# Redesigning a minibinder for a phosphopantetheinyl transferase

The target is a 4'-phosphopantetheinyl transferase family protein from Brevibacillus porteri.

Target sequence: MSHSHKLVAFAFSRDRLLGVDVEHLRHIPEMEQLMSYFHPVEREGILRLPSDEQQQAFFDCWTRKEAFVKATGEGLSRPLDSFFMEKQDGSFTVNGAGIRSGDWKIYGFTPGRGYAGAVAIRRERP

Starting minibinder: MVEYNIAIIVKKEENGKKKSKSLRYTIKTDTELEKESLSDFIVAVRVDDENLDEAAREVLRENLPDMSESAIEEVIEAFRELEEALQ

Backbone model:
Amino acid sequence: MSHSHKLVAFAFSRDRLLGVDVEHLRHIPEMEQLMSYFHPVEREGILRLPSDEQQQAFFDCWTRKEAFVKATGEGLSRPLDSFFMEKQDGSFTVNGAGIRSGDWKIYGFTPGRGYAGAVAIRRERP
Amino acid sequence: MVEYNIAIIVKKEENGKKKSKSLRYTIKTDTELEKESLSDFIVAVRVDDENLDEAAREVLRENLPDMSESAIEEVIEAFRELEEALQ
Repeated sequence: MSHSHKLVAFAFSRDRLLGVDVEHLRHIPEMEQLMSYFHPVEREGILRLPSDEQQQAFFDCWTRKEAFVKATGEGLSRPLDSFFMEKQDGSFTVNGAGIRSGDWKIYGFTPGRGYAGAVAIRRERP
Repeated sequence: MVEYNIAIIVKKEENGKKKSKSLRYTIKTDTELEKESLSDFIVAVRVDDENLDEAAREVLRENLPDMSESAIEEVIEAFRELEEALQ
């Protein structure tokens, strides 16, 4: 009997555009290849960590970037190396061409043991 | 009329292969909230729940108490379609 895992995440907001991503933390052979798709700032930051912390950091970064591109509706059409996220007061801001840094907030969260999650939300309009 | 934006993601892993589908859903309600009953956002996650449809209903009722039952069922139908897309 094979085992399958299903993960469902819901994110809710009144009137604000948002996206969500969650990932199961696992060893994946292609992690180094996938890291090459990140912005160099993010990749360098992950590689600077002790090797036993890099898997967590990879998935934390991956979920933040996926949540953002889902929130904008761009998905795969926005290259992941065209922007990077910078931690600020418990959340992240997004930096890159065509992105106003004040428009988005990204929050990391832990959906459960062995998982990484992130929500991207557009700032409230005046 | 008030709009709620709902982002849903479902991920399935079987034999090391991962599939995912995501959806943004906007639901409209005639009920206006008199005060901010939500912070900036709310997140709920379920892992390997045997009855995800009921779990999703509970999540919606607990976090969006002003939604009518018909609005909840509309979101659940979209969720079921998302699950089927992962087949």

Every structure and binding outcome here is a computed prediction, not a measurement.

Mutant 1 changed the binder's glutamate 14 to asparagine, glycine 16 to leucine and glutamate 83 to arginine. Glu14 had touched target Ser4, Gly16 had no steady partner, and Glu83 had paired with target Lys6. Predicted binding was far weaker, and no reliable pose emerged. Arginine may repel Lys6, though any of the three could be responsible.

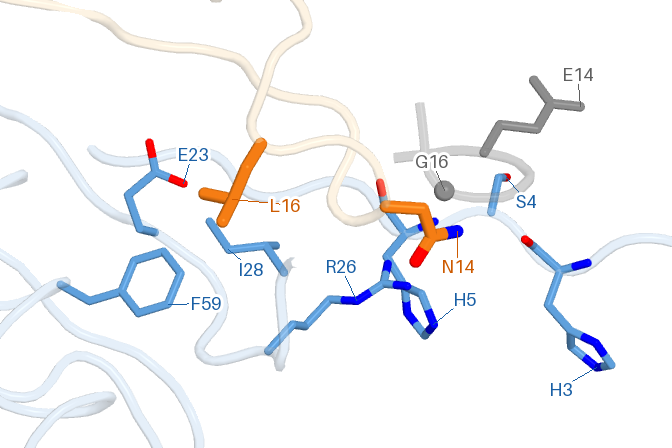
Leu16 and Asn14 laid onto the earlier pose near target Ser4 and His5, with old side chains gray, new ones orange and target residues blue. Each close-up shows one of several predicted models, with close polar atoms joined by dashes; some don't hold up in repeat predictions, and the text doesn't count them.

Mutant 2 combined alanine 7 to proline, aspartate 40 to asparagine, arginine 46 to lysine and alanine 56 to glycine. Ala7 and Arg46 had made backbone hydrogen bonds to target Ala11 and Val8, while Asp40 and Ala56 met target Arg16 and Phe10. The calculation strongly disfavored it and gave no trustworthy pose. Proline lacks an amide hydrogen and may have broken the strand pairing.

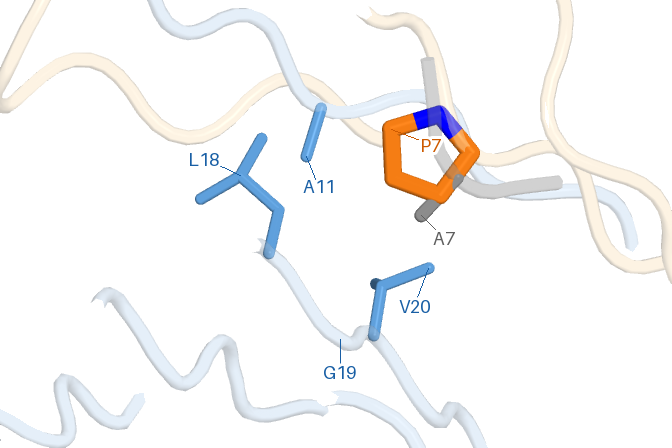
Alanine 7 to proline, beside target Ala11, Leu18 and Gly19.

Mutant 3 took lysine 18 to glutamine and valine 45 to alanine, altering a salt bridge to target Glu23 and a contact with target Ala9, Phe109 and Pro111. It was far superior by the score and became the best design so far. Gln18 only grazed the target, and Ala45 kept Ala9 and Pro111. A smaller side chain may let the strand settle closer.

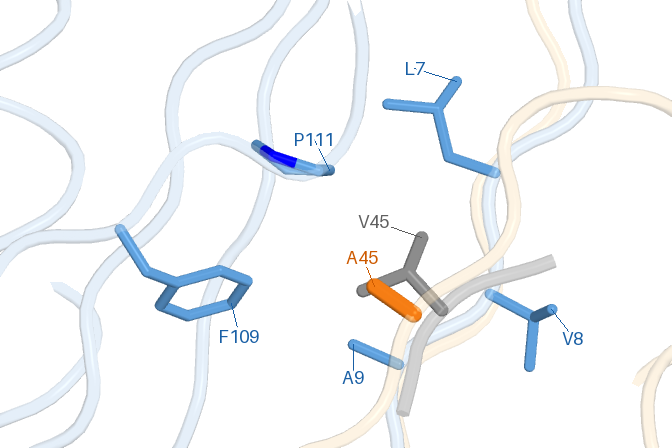
Valine 45 to alanine, among target Ala9, Phe109 and Pro111.

Mutant 4 carried valine 2 to isoleucine, isoleucine 9 to alanine and glutamate 83 to methionine. Val2 had touched target Arg14, Ile9 had covered target Ala9, Val20 and Asp21, and Glu83 hardly reached the target. It was predicted to bind more weakly. The new alanine kept its backbone bond but packed only against Val20, probably leaving a gap.

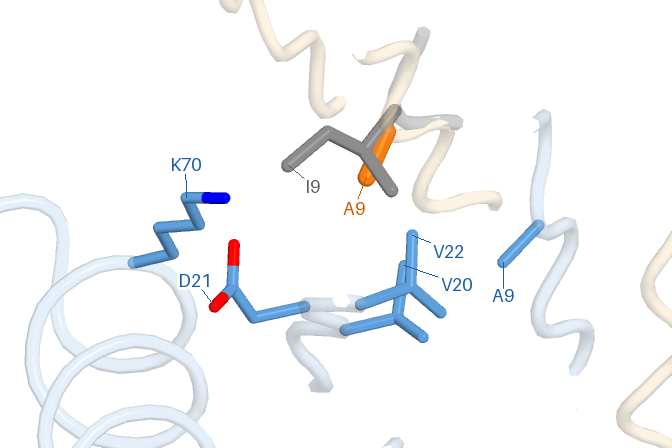
Isoleucine 9 to alanine, near target Ala9, Val20 and Asp21.

Mutant 5 changed isoleucine 8 to methionine, isoleucine 9 to methionine, alanine 44 to methionine and alanine 45 to leucine. These strand positions had lain along target Ala9 and Phe10. The result was far inferior by the score. Met9 reached target Leu7 and Val22, and Leu45 traded target Ala9 for Val22, suggesting that the longer side chains crowded the interface.

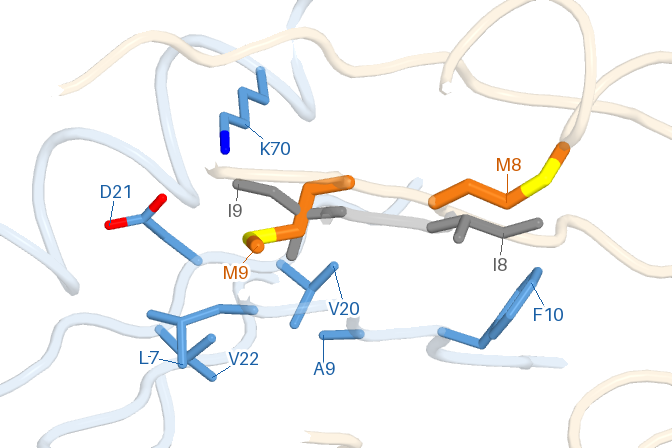
Isoleucines 8 and 9 changed to methionine, by target Phe10 and Val22.

Mutant 6 substituted glutamate 13 to tryptophan, alanine 44 to proline and glutamate 83 to leucine. Glu13 had contacted target His5, His24 and Arg26, Ala44 had bonded to target Phe10's backbone, and Glu83 was peripheral. The calculation disfavored it. Trp13 spread onto target Leu7 and Tyr115, but the Arg26 salt bridge vanished and Pro44 lost the backbone bond, perhaps outweighing the added packing.

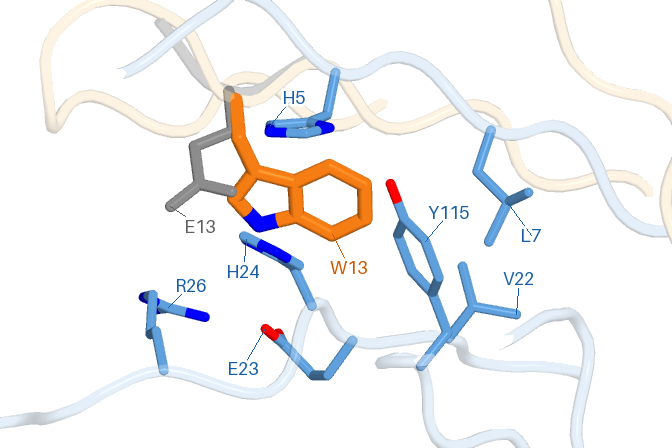
Glutamate 13 to tryptophan, among target His5, His24 and Tyr115.

Mutant 7 made phenylalanine 41 to lysine, arginine 46 to glutamate, valine 47 to isoleucine and leucine 60 to valine. Phe41 had covered target Tyr107, Val119 and Ile121, while the others met target Val8, Tyr115 and Phe10, respectively. The set was predicted to diminish binding sharply. Lys41 bonded to target Phe12's backbone as the strand apparently slipped, and losing the ring from that hydrophobic patch was probably costly.

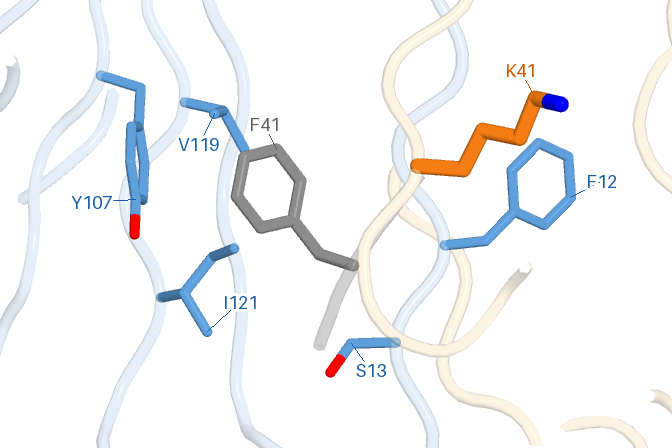
Phenylalanine 41 to lysine, near target Phe12, Tyr107, Val119 and Ile121.

Mutant 8 paired lysine 11 to leucine with phenylalanine 41 to lysine. Lys11 had formed salt bridges with target Asp21 and Glu23, and Phe41 had occupied the hydrophobic patch. Modelled binding was much weaker. Leucine could not pair with the acids, and Lys41 left the patch, so both substitutions plausibly hurt.

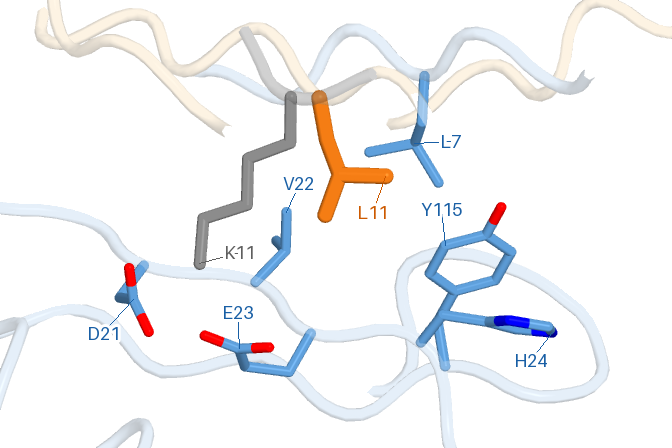
Lysine 11 to leucine, facing target Asp21, Val22 and Glu23.

Mutant 9 introduced asparagine 5 to leucine, isoleucine 6 to glutamine and valine 43 to isoleucine. Asn5 had hydrogen-bonded to target Arg16's backbone, and the others had rested on target Phe12 and Phe109. It proved far inferior by the score, with no dependable pose. Swapping polar and nonpolar character at positions 5 and 6 may have mismatched both sites.

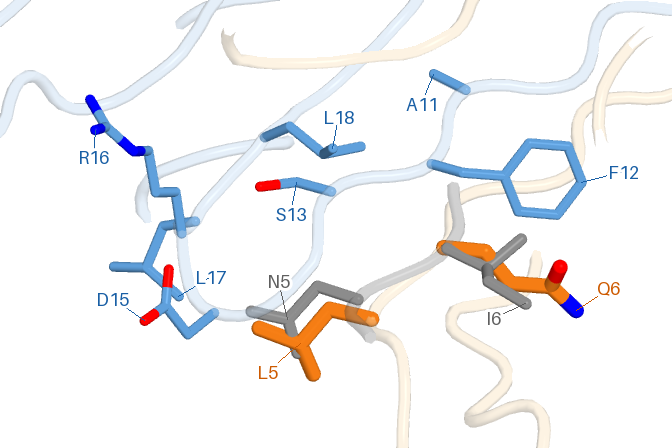
Asparagine 5 to leucine and isoleucine 6 to glutamine, near target Arg16 and Phe12.

Mutant 10 combined alanine 7 to serine, glutamate 14 to methionine, phenylalanine 41 to serine and aspartate 49 to asparagine. Ala7 had nestled against target Leu18 and Gly19, Phe41 had filled the patch, and both acids only skimmed the target. The calculation heavily disfavored it. Ser7 gained a hydrogen bond to target Val20, but Ser41 left the patch uncovered, a likely penalty.

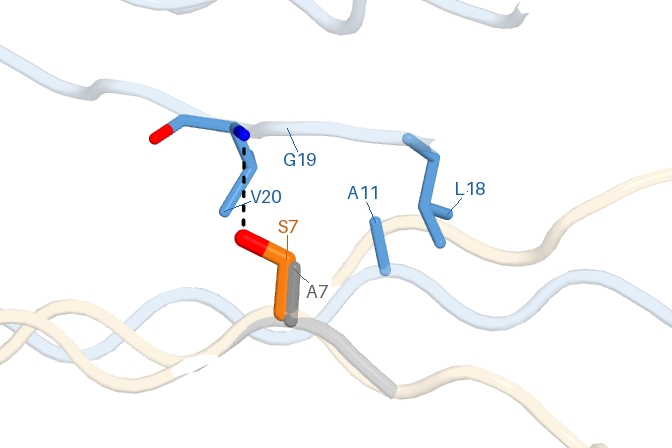
Alanine 7 to serine, beside target Leu18, Gly19 and Val20.

Mutant 11 changed lysine 12 to arginine, valine 47 to alanine and leucine 52 to phenylalanine. Lys12 had made little contact, Val47 had touched target Leu7, Pro111 and Tyr115, and Leu52 had touched target Lys6 and Val8. Predicted binding weakened. Phe52 shifted toward target Phe10, while Ala47 kept only Tyr115 and may have underfilled its site.

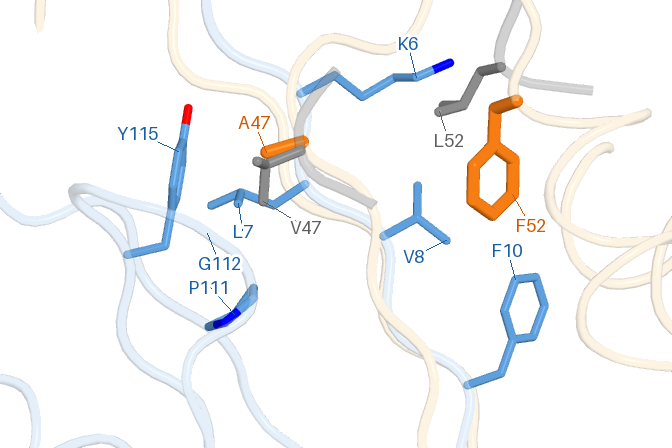
Valine 47 to alanine and leucine 52 to phenylalanine, near target Tyr115 and Val8.

Mutant 12 brought isoleucine 6 to valine, glutamate 13 to isoleucine and valine 43 to isoleucine, at positions facing target Phe12, His24 and Phe109, respectively. It was predicted to bind more tightly and became the best design so far. Val6 kept Phe12, Ile13 gave up the target Arg26 salt bridge but reached Tyr115, and Ile43 added target Ala11. Better packing by branched, strand-friendly side chains may explain the gain.

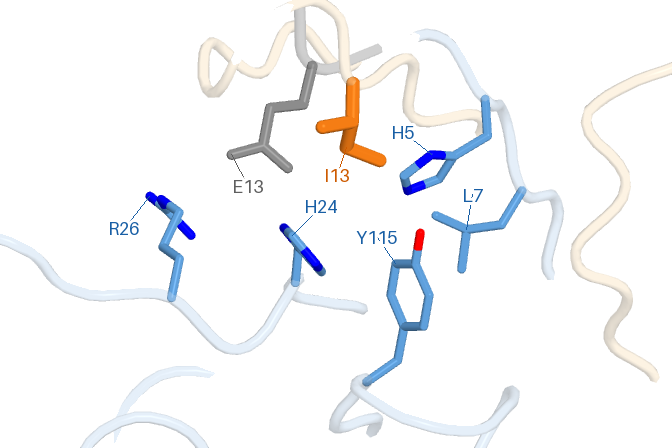
Glutamate 13 to isoleucine, among target His5, His24 and Tyr115.

Mutant 13 tried arginine 46 to glutamate, aspartate 49 to isoleucine and leucine 64 to methionine. Arg46 had bonded to target Val8's backbone, Asp49 had brushed target Lys6, and Leu64 had touched target Phe12. It was far inferior by the score. The Val8 and Phe12 contacts survived and Ile49 bonded to Lys6's backbone, so the contacts do not readily explain the drop.

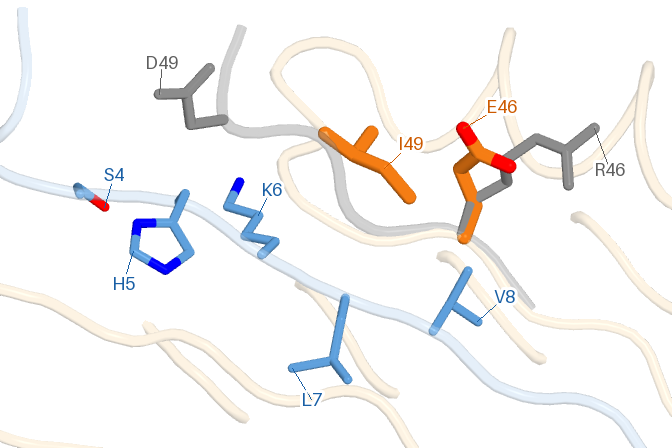
Arginine 46 to glutamate and aspartate 49 to isoleucine, along target Lys6 and Val8.

Mutant 14 combined threonine 31 to lysine, aspartate 40 to phenylalanine, phenylalanine 41 to lysine and alanine 44 to valine. Thr31 had no steady contact, Asp40 had paired with target Arg16, Phe41 had covered the patch, and Ala44 had bonded to target Phe10. The calculation favored it, making it the best design so far. The strand slid by one residue: Phe40 took over target Tyr107, Val119 and Ile121, Lys41 bonded to target Phe12's backbone, and Val44 packed against target Leu7, Ala9 and Pro111. Unlike in mutants 7 and 8, a replacement ring was available, which probably made Lys41 tolerable.

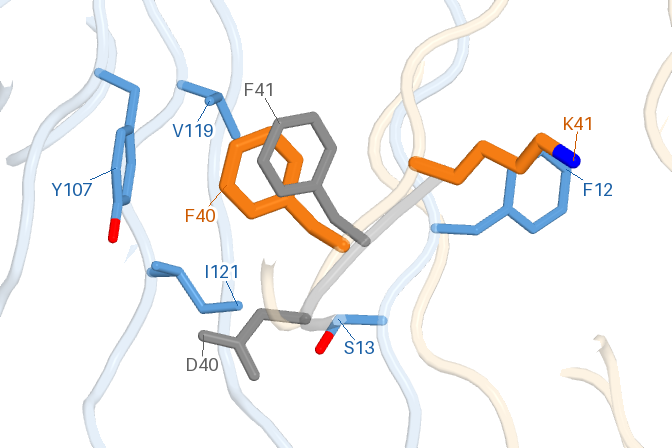
Aspartate 40 to phenylalanine and phenylalanine 41 to lysine near target Tyr107, Val119 and Ile121, with the old binder laid onto the new pose.

Mutant 15 changed isoleucine 13 to histidine, serine 39 to glutamate and phenylalanine 40 to serine. Ile13 had packed against target His5 and His24, Ser39 had bonded to target Ser13, and Phe40 had covered the patch. Much weaker binding was predicted. His13 lost its packing and Ser40 retained only target Ile121, losses that Glu39's new salt bridge to target Arg16 apparently could not offset.

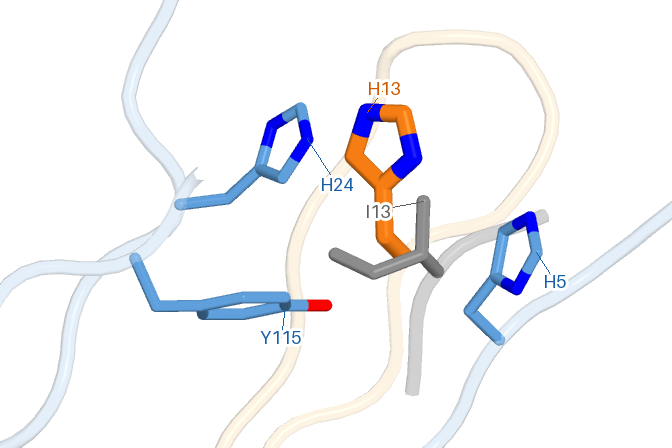
Isoleucine 13 to histidine, near target His5, His24 and Tyr115.

Mutant 16 joined alanine 7 to serine with aspartate 48 to glycine. Ala7 had fitted against target Leu18, Gly19 and Val20, while Asp48 scarcely touched the target. The pair was predicted to diminish binding greatly. Ser7 again hydrogen-bonded to Val20, and Gly48 made no steady contact. Burying a hydroxyl or loosening the loop could be the cause.

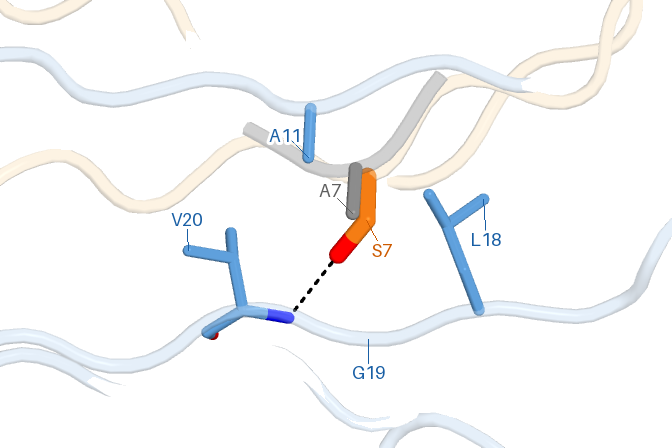
Alanine 7 to serine, against target Leu18, Gly19 and Val20.

Mutant 17 made isoleucine 42 to valine, alanine 45 to valine, arginine 46 to phenylalanine and leucine 52 to glutamate. These had met target Phe109, Val8, Leu7 and Lys6, respectively. It was about level by the score and was not kept. Phe46 reached target Pro111 and Tyr115, and Glu52 paired with Lys6, but Val42 lost target Val119 and Glu52 lost Val8. Gains and losses may have cancelled.

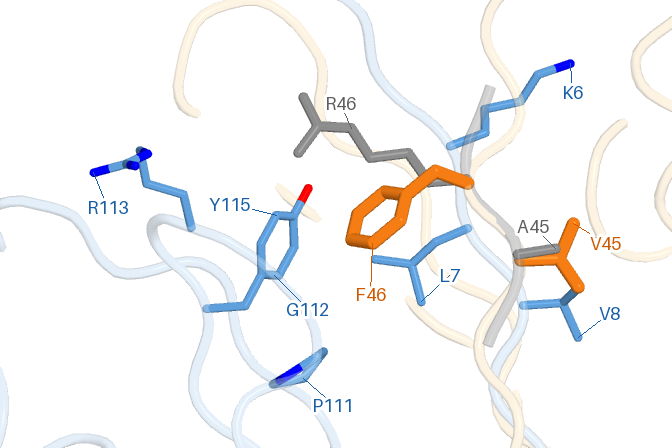
Arginine 46 to phenylalanine and alanine 45 to valine, near target Val8, Pro111 and Tyr115.

The overall best was mutant 14, which also carried the substitutions of mutants 3 and 12. It was far superior to the start by the score, with a confidently modelled interface.

Final sequence: MVEYNVAIIVKKIENGKQKSKSLRYTIKTDKELEKESLSFKIIVARVDDENLDEAAREVLRENLPDMSESAIEEVIEAFRELEEALQ

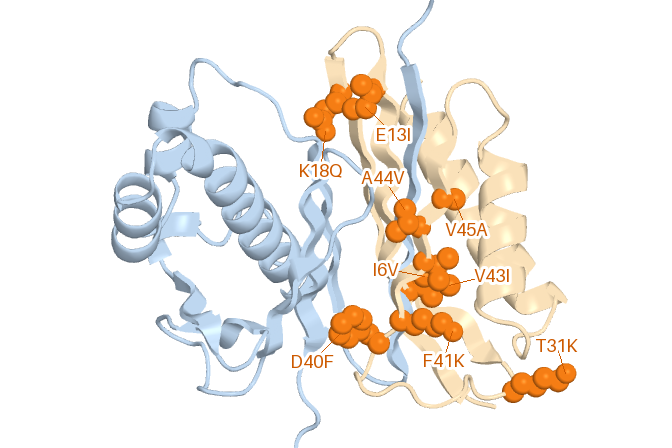
The final complex, with the target pale blue, the binder pale orange and changed side chains as orange spheres.

The predictions favor two binder strands, around positions 5–13 and 41–47, paired with the backbone of target His5 through Ser13. Substitutions always came in groups, so individual preferences remain inferences. On the first strand, they point to Asn5 by target Arg16, a small Ala7 against target Gly19, Ile9 over target Val20, a positive Lys11 by target Glu23, and a branched, nonpolar Ile13 against target His24.

Elsewhere, they favor an aromatic ring on target Tyr107, Val119 and Ile121, supplied by position 40 or 41, and a compact side chain against target Ala9 and Pro111, finally Val44. Nonpolar binder residues such as Val6, Ile8, Leu60 and Phe79 cover target Val8, Phe10 and Phe12. The calculations argue against proline in the pairing strands, serine at position 7, long side chains crowding target Ala9, and leaving the Tyr107 patch bare.